# A helical minibinder against prefoldin subunit 1

The starting design was a 63-residue minibinder of two helices joined by a loop, lying along two helices of its target, prefoldin subunit 1 from Neoptera.

Target: MAKPVDLELKKAFVELHQKMLETSEKIQIIDSQIDVLKRVMQHVDITQREISTFPPATKTYESVGRMFLLTNLSEVKNNLKIRESMLNTRTSELEKSKQHLEKNLKESEDNIREMVKQKKEQKAD

Starting design: MSKKEISEEDEELLELMKFVLGHFSKIIKNSPGKNPKTIKTYKRILDNLFDIIEEFVDIIEDD

Modelled complex:
Amino acid sequence: MAKPVDLELKKAFVELHQKMLETSEKIQIIDSQIDVLKRVMQHVDITQREISTFPPATKTYESVGRMFLLTNLSEVKNNLKIRESMLNTRTSELEKSKQHLEKNLKESEDNIREMVKQKKEQKAD
Amino acid sequence: MSKKEISEEDEELLELMKFVLGHFSKIIKNSPGKNPKTIKTYKRILDNLFDIIEEFVDIIEDD
Repeated sequence: MAKPVDLELKKAFVELHQKMLETSEKIQIIDSQIDVLKRVMQHVDITQREISTFPPATKTYESVGRMFLLTNLSEVKNNLKIRESMLNTRTSELEKSKQHLEKNLKESEDNIREMVKQKKEQKAD
Repeated sequence: MSKKEISEEDEELLELMKFVLGHFSKIIKNSPGKNPKTIKTYKRILDNLFDIIEEFVDIIEDD
């Protein structure tokens, strides 16, 4: 005779297995996306450091092919700052999503541990 | 004392648990080149599953 706790535990374990597979796939995708964002942030950081070494605009820079770069320097710096902020925000959102997935899986594991405890109590009857 | 032997239902649950453990272990083994953070997360999940199975085994083999 199958007891209710045994049926619930079997069902919960099947569901945990599926959730483990889904969660692991989602975390892999999230970690891959974070890696891409971190590589982009490295390029932004390098570019910001290189631009910070540029001298202020002078007449000599106006007569060289670098005139176009200096004319837009303040806008380039501002756009890089905006891009850095957006990258950091997106990375933070992805980390929070990963934490939520891990917490959700942990809750399912804890539920199964409670069902195992219930089985122990029924055995002691 | 009817609890000395492991029931057919408990054996079926244990076999399911072993199958799930083995399946997830293979996912970790077959993940060459994956992000180290991802591998670490997978191993944490596997460790938690192992702990649950050990708790279940302790109950069904209760002395």

Binder helix 1 ran along the target from Leu9 to Ser24, and the loop sat by target Asp31. Helix 2 ran back, touching the same target helix and a second stretch from Glu102 to Lys123.

Structures and outcomes alike were computed rather than measured, with each effect obtained by comparing the scores of predicted interfaces. Every trial was built on and compared with the parent sequence, the best design up to that point. Throughout, substituted residues are the binder's, and the residues they touch are the target's.

## Around target Leu9 and Phe13

Trial 1 made Leu13→Phe, where the leucine had rested against Leu9 and Lys10. The result was a large predicted loss. The ring kept both contacts and reached target Phe13, but binder Phe19 and Ile59 each lost a contact far away. The extra bulk may have shifted the whole binder.

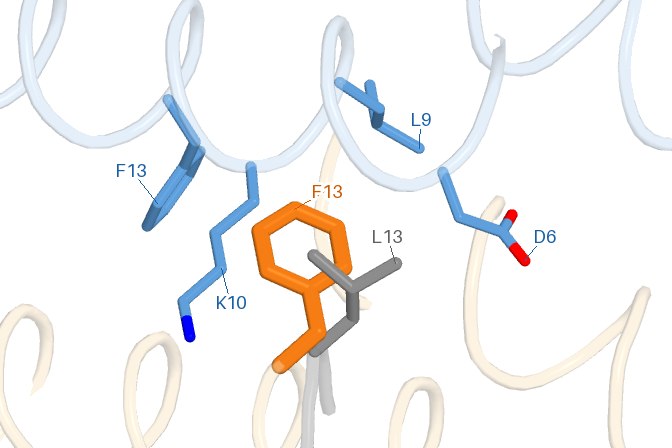
Leu13→Phe beside target Asp6, Leu9, Lys10 and Phe13, with the old side chain gray, the new one orange and the target blue. The close-ups each come from a single predicted structure, whose polar contacts are dashed; the text goes by what most predictions agree on, which may be fewer bonds.

Trial 2 tested Glu9→Tyr, at a residue that only grazed Met1, Ala2 and Asp6. It was predicted to be tolerated, with no real change, and the parent stayed. Tyrosine lay against Met1 and Ala2, but covering a probably mobile chain end may be worth little.

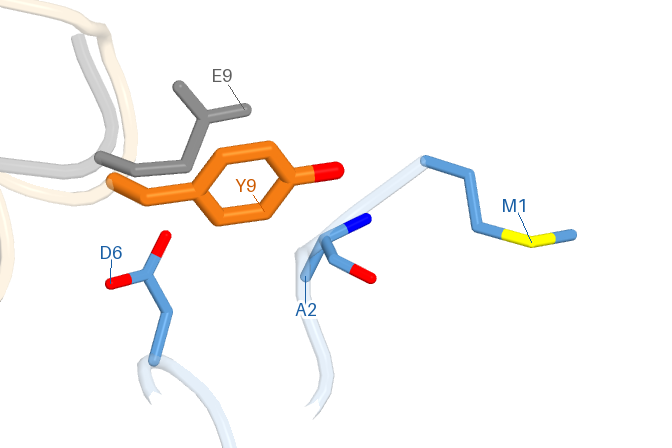
Glu9→Tyr with target Met1, Ala2 and Asp6.

Trial 3 combined Met17→Ala/His23→Asp/Phe56→Tyr. Met17 had touched Phe13, His23 had hydrogen-bonded to His17 and leaned on Leu21, and Phe56 had met Leu9 and Lys119. The variant was inferior by the score. Tyr56 added Val116, but Asp23 let go of Leu21, and binder Glu55 lost its salt bridge to Arg113. Thinner packing along helix 1 may have contributed.

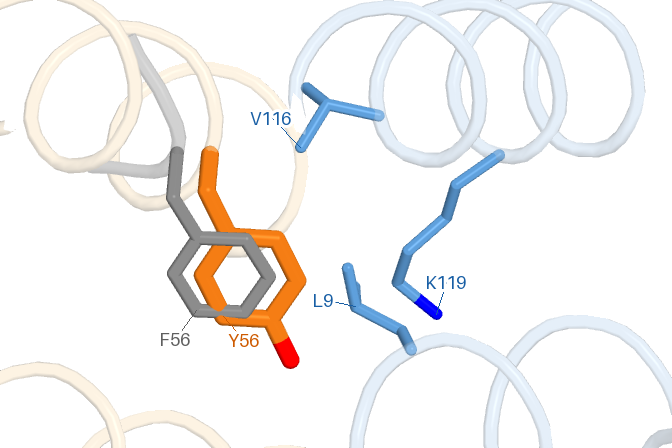
Phe56→Tyr with target Leu9, Val116 and Lys119.

## The middle of the interface

In trial 4, Lys3→Pro/Leu16→Glu/Ile45→Glu changed a lysine with no lasting contact, a leucine on Phe13 and an isoleucine on Met20 and Leu105. This was predicted to be severely damaging, and the binder could no longer be placed reliably. Putting charges against nonpolar side chains was a likely cause, since burial strips them of water.

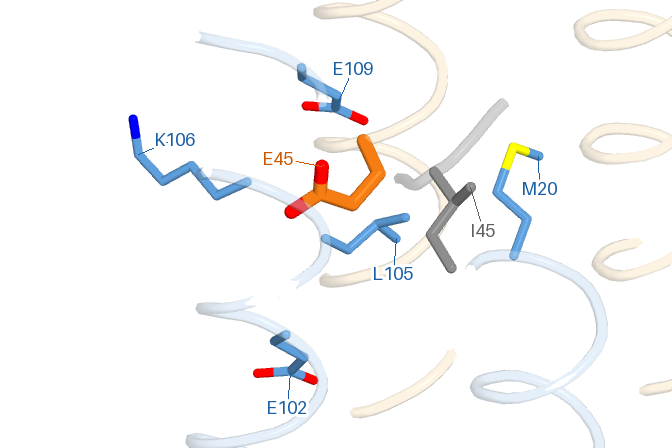
Ile45→Glu with target Met20, Glu102, Leu105, Lys106 and Glu109.

Trial 5 introduced Lys3→Leu/Val20→Leu/Tyr42→Asn. Lys3 was free of the target, Val20 sat on Phe13 and His17, and Tyr42 lay against Ser24, hydrogen-bonding to its backbone. The score was essentially level, so the parent remained. Leu3 stayed free, Leu20 added a backbone hydrogen bond with His17, and Asn42 bonded to Ser24. Either each substitution mattered little or their effects cancelled.

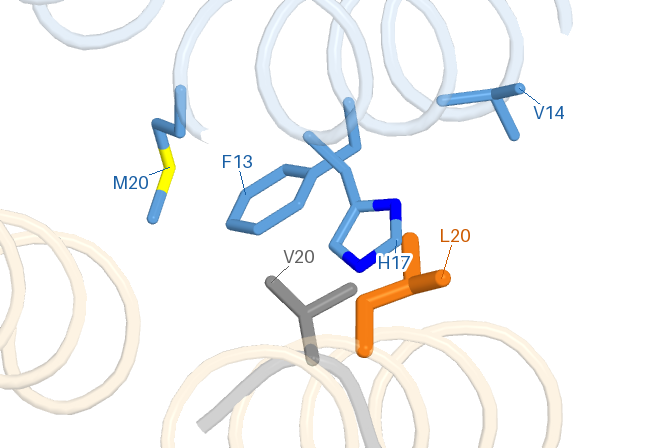
Val20→Leu with target Phe13, Val14, His17 and Met20.

Trial 6 was Val20→Pro/Ile27→Pro/Ile45→Val. Val20 had covered Phe13 and His17, Ile27 had brushed Leu21, and Ile45 had met Met20 and Leu105. A large predicted loss followed, with no dependable binding arrangement. Proline cannot donate a backbone hydrogen bond, so the prolines probably disrupted helix 1, obscuring any effect of Val45.

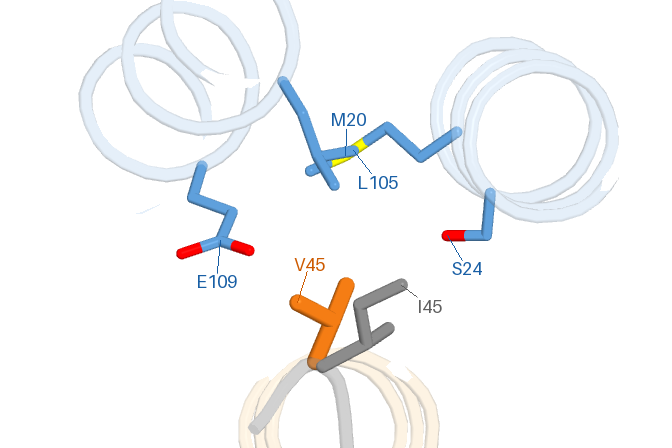
Ile45→Val with target Met20, Ser24, Leu105 and Glu109.

Trial 7 isolated Tyr42→Asn, removing the ring that lay on Ser24 and bonded to its backbone. This design was superior by the score and became the parent sequence. Asparagine gave up the packing and hydrogen-bonded to Ser24. A compact amide seemed to suit this small polar residue better than a bulky ring did.

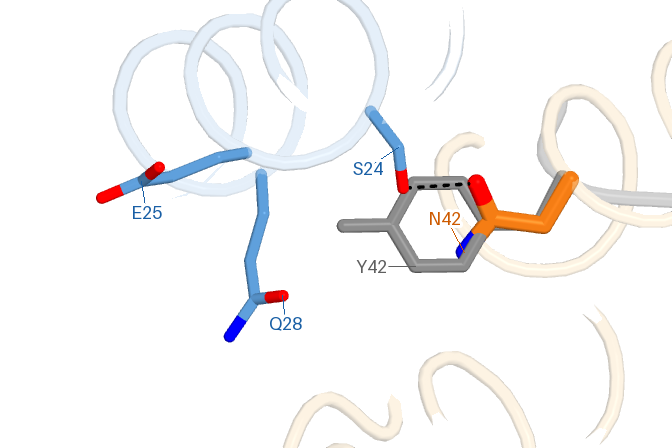
Tyr42→Asn with target Ser24, Glu25 and Gln28.

## Helix 1 over target His17 and Met20

Trial 8 made Phe24→Leu, where the ring had covered Met20 and Ser24. The substitution was predicted to be damaging. Leucine kept Met20 but traded Ser24 for His17, while binder Leu16 and Val20 lost Phe13 and Met20, respectively. The smaller side chain probably filled the space less well.

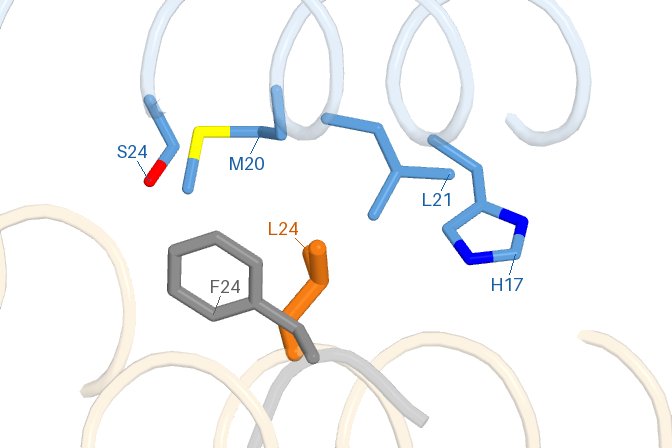
Phe24→Leu with target His17, Met20, Leu21 and Ser24.

Trial 9 tested Val20→Leu alone, the valine now touching Phe13, His17 and Met20. It gave a predicted loss. Leucine made its backbone hydrogen bond with His17 but missed Met20, and binder Leu16 and Phe19 lost Phe13 and His17, respectively. The longer side chain apparently displaced its neighbours, a cost that may have masked the benefit of Asn42 in trial 5.

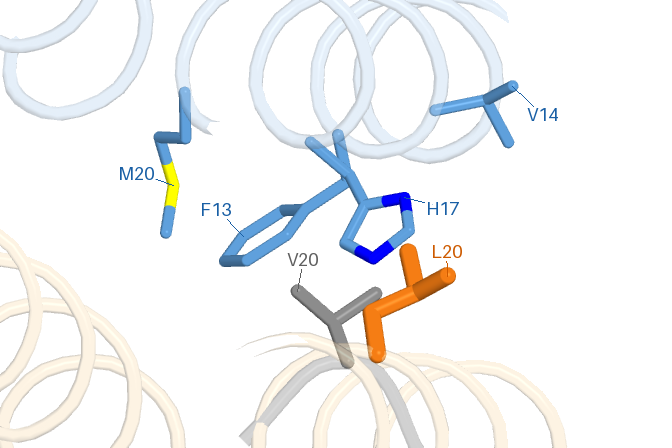
Val20→Leu with target Phe13, Val14, His17 and Met20.

Trial 10 joined Val20→Glu/Phe24→Met/Asp62→Glu. Val20 had touched Phe13, His17 and Met20, Phe24 had covered Met20 and Ser24, and Asp62 had skimmed Lys123. By the score, the variant was far inferior. Glu20 took up a hydrogen bond to His17 while binder His23 lost its own, Met24 left Ser24, and Glu62 remained marginal. A charge beside target Phe13 and Val14 was plausibly part of the cost.

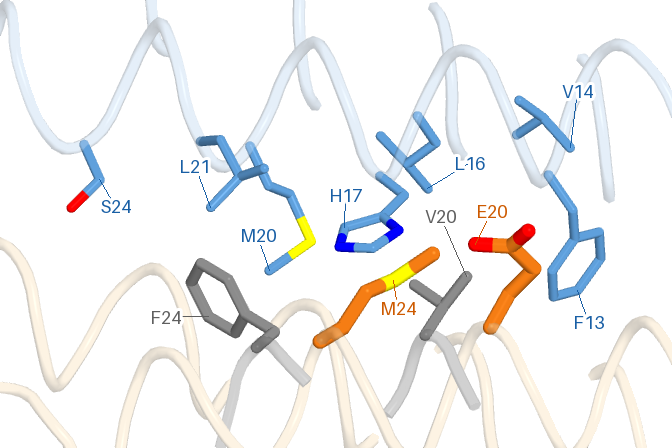
Val20→Glu/Phe24→Met with target Phe13, Val14, Leu16, His17, Met20, Leu21 and Ser24.

## The edges of the interface

Trial 11 made Asp10→Asn/Asn35→Ile/Glu61→Asp. Asp10 had formed a salt bridge with Lys119 despite the like charge of nearby Asp6, Asn35 had hydrogen-bonded to Asp35, and Glu61 had grazed Lys123. The predicted loss was large. Asn10 hardly reached Lys119, Ile35 lay against Asp31 and Ser32, and Asp61 made no stable contact. Giving up both a salt bridge and a hydrogen bond probably outweighed the new contacts.

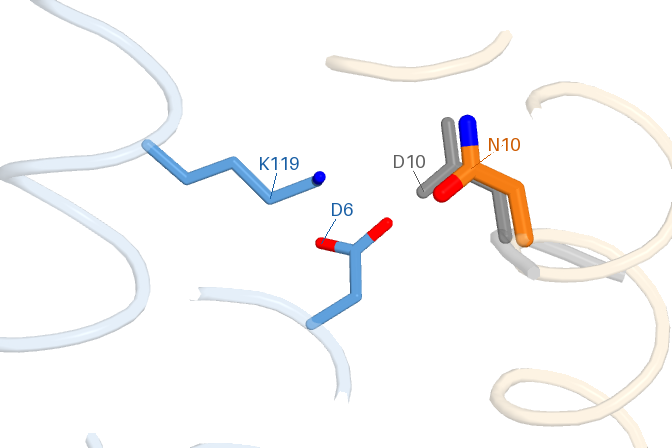
Asp10→Asn with target Asp6 and Lys119.

In trial 12, Leu13→Tyr/Ile52→Val/Glu61→Gln altered a leucine on Asp6, Leu9 and Lys10, an isoleucine on Glu109 and Arg113, and a glutamate just reaching Lys123. The set was predicted to be highly damaging and yielded no trustworthy placement. Crowding by a ring at position 13 would agree with trial 1, though the other substitutions may have contributed.

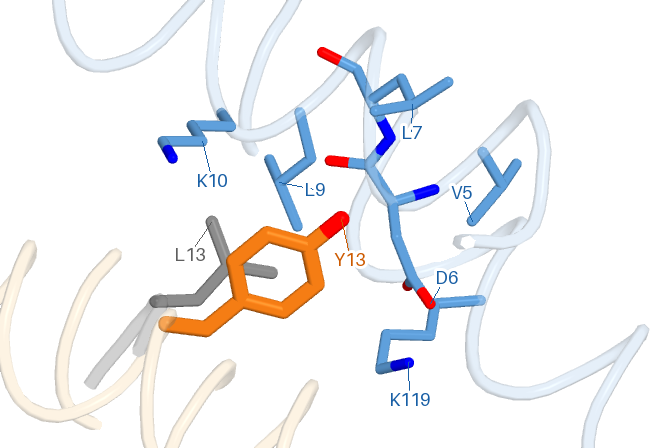
Leu13→Tyr, laid onto the parent's pose, with target Val5, Asp6, Leu7, Leu9, Lys10 and Lys119.

Trial 13 brought together Lys37→Ala/Arg44→Met/Ile59→Val. Lys37 had sat close to the positive Lys38, Arg44 formed a salt bridge with Glu109 in this parent, and Ile59 had touched Val116 and Lys120, with a backbone hydrogen bond to Lys123. The combination was predicted to be advantageous, and all three were carried forward. Ala37 only brushed the target, and Met44 had no persistent partner. Val59 traded Val116 for Lys119, while binder Phe56 picked up Val116. Relieved repulsion or a closer fit may have helped, but no substitution was tested alone.

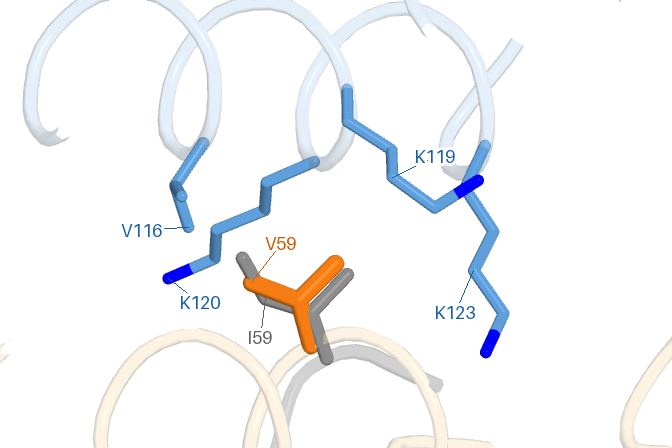
Ile59→Val with target Val116, Lys119, Lys120 and Lys123.

## Along helix 2

Trial 14 tried Ile53→Val, at a residue on the fringe of Phe13. The score hardly moved, and the parent was retained. Valine remained just as peripheral, which probably explained why losing a carbon was tolerated.

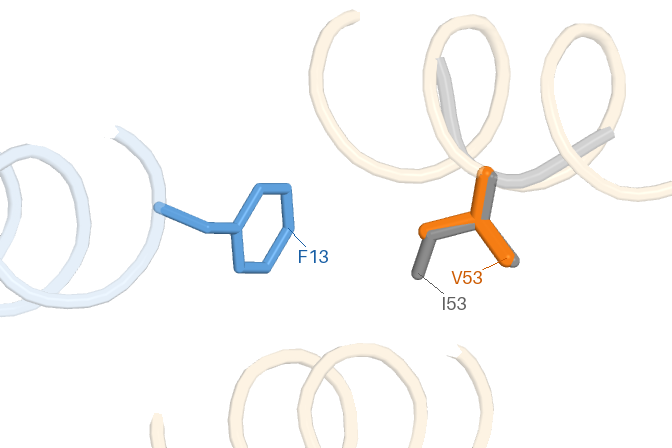
Ile53→Val with target Phe13.

Trial 15 made Thr41→Trp, where threonine had rested on Ile27. The design was inferior by the score. Tryptophan kept Ile27 and reached Lys98 and Glu102, so the contacts alone did not explain the loss.

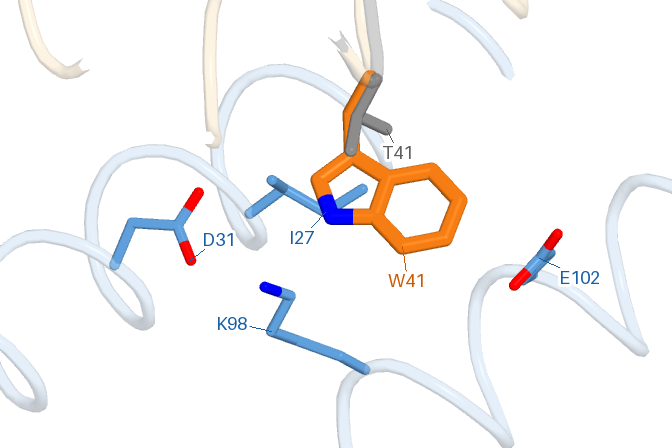
Thr41→Trp with target Ile27, Asp31, Lys98 and Glu102.

Trial 16 combined Asn48→Leu/Phe56→His/Val59→Ile. Asn48 had hydrogen-bonded to Glu109, Phe56 had spanned Leu9, Val116 and Lys119, and Val59 had met Lys119, Lys120 and Lys123. A large predicted loss resulted, leaving the binder's position uncertain. Since earlier parents had accommodated Ile59, suspicion fell on removing a hydrogen-bonding amide and putting a polar ring on a largely nonpolar patch.

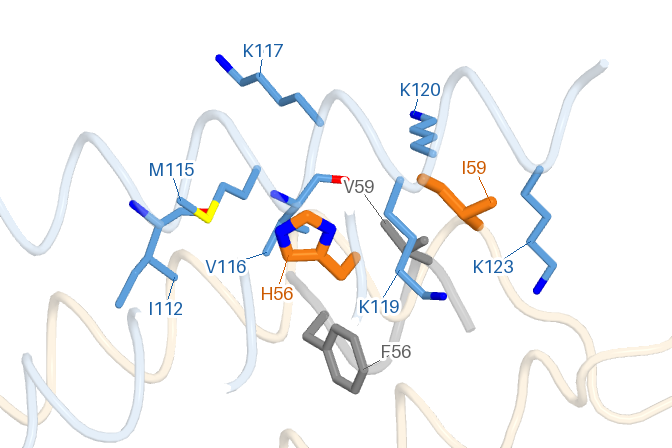
Phe56→His/Val59→Ile, laid onto the parent's pose, with target Ile112, Met115, Val116, Lys117, Lys119, Lys120 and Lys123.

## Binder positions 20 and 24

Trial 17 placed Val20→Leu in the current parent, whose valine still touched Phe13, His17 and Met20. It was predicted to be damaging. Leucine reached Val14 but missed Met20, and binder Leu16 and Phe19 again shed contacts, reinforcing the impression of a site sized for valine.

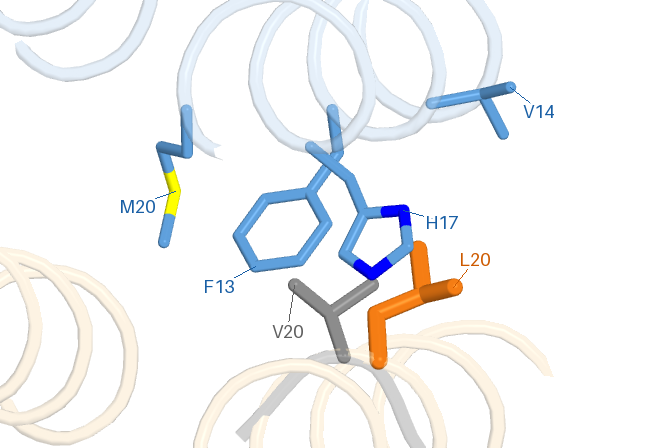
Val20→Leu with target Phe13, Val14, His17 and Met20.

Trial 18 was Val20→Leu/Asn48→Ser/Ile52→Leu. Val20 had those same partners, Asn48 had both touched and bonded to Glu109, and Ile52 had lain on Glu109 and Arg113. This proved inferior by the score. Ser48 kept only the hydrogen bond, Leu52 kept only Arg113, and Leu20 disturbed helix 1 as before, which by itself could have accounted for the loss.

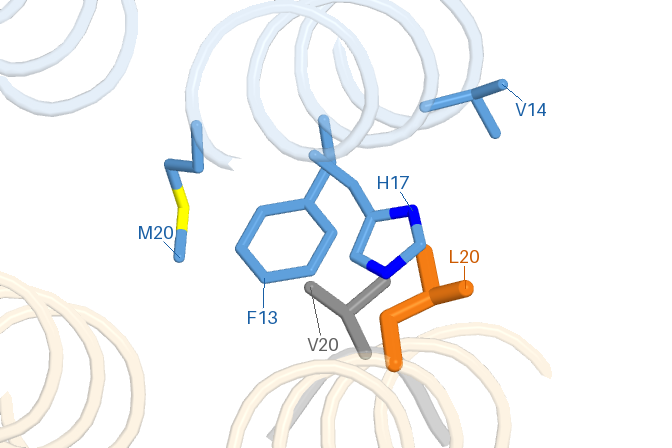
Val20→Leu with target Phe13, Val14, His17 and Met20.

Trial 19 made Phe24→His, replacing the ring over Met20 and Ser24. The predicted loss was large. Histidine held Met20 but exchanged Ser24 for Leu21, and binder Leu13 and Leu16 lost contacts. Taken with the leucine and methionine variants, this suggested that the site favored a large nonpolar ring.

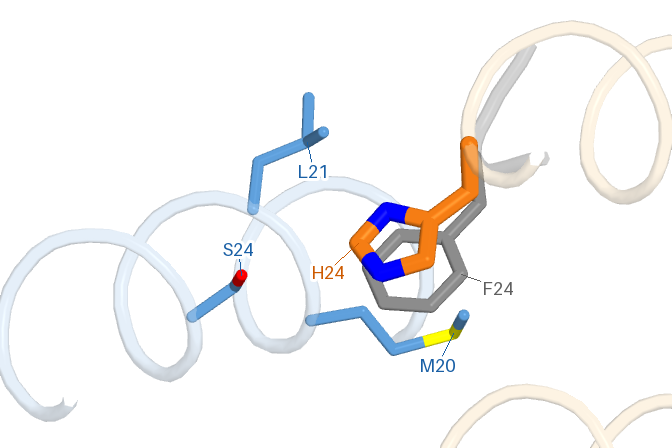
Phe24→His with target Met20, Leu21 and Ser24.

## What the target favored

The best design came from trial 13 and carried Lys37→Ala/Tyr42→Asn/Arg44→Met/Ile59→Val. It was far superior to the start by the score, with a confidently modelled interface.

Final design: MSKKEISEEDEELLELMKFVLGHFSKIIKNSPGKNPATIKTNKMILDNLFDIIEEFVDVIEDD

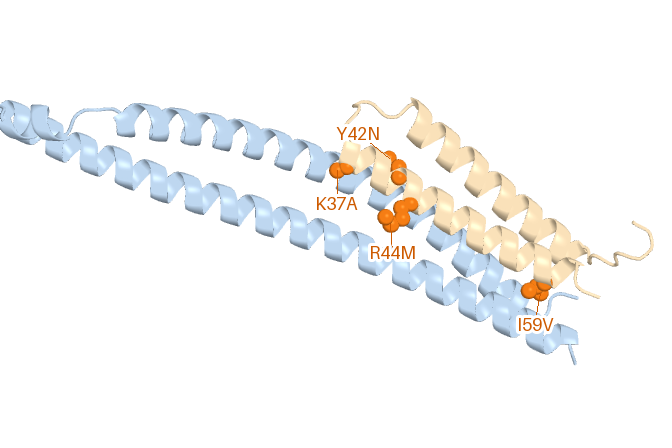
The final complex, with the target pale blue, the binder pale orange and the side chains that differ from the start as orange spheres.

The predictions favored a closely fitted nonpolar core. On binder helix 1, single substitutions supported leucine at 13, valine at 20 and phenylalanine at 24, covering the target from Leu9 to Ser24. Binder Leu16, Ile45, Leu49, Ile52 and Phe56 completed the packing, though none was tested alone.

Around that core, the predictions favored a small hydrogen-bonding side chain at binder position 42, facing target Ser24. More tentatively, they supported keeping binder Asp10 by target Lys119, His23 by His17 and Asn48 by Glu109, with uncharged residues at binder positions 37 and 44. Binder positions 9 and 53 allowed some latitude.

The predictions argued against extra bulk at binder positions 13, 20 and 41 and, on evidence from combined substitutions, against charges in the core or prolines within helix 1. Added contacts brought no predicted gain when they came at the expense of the surrounding fit.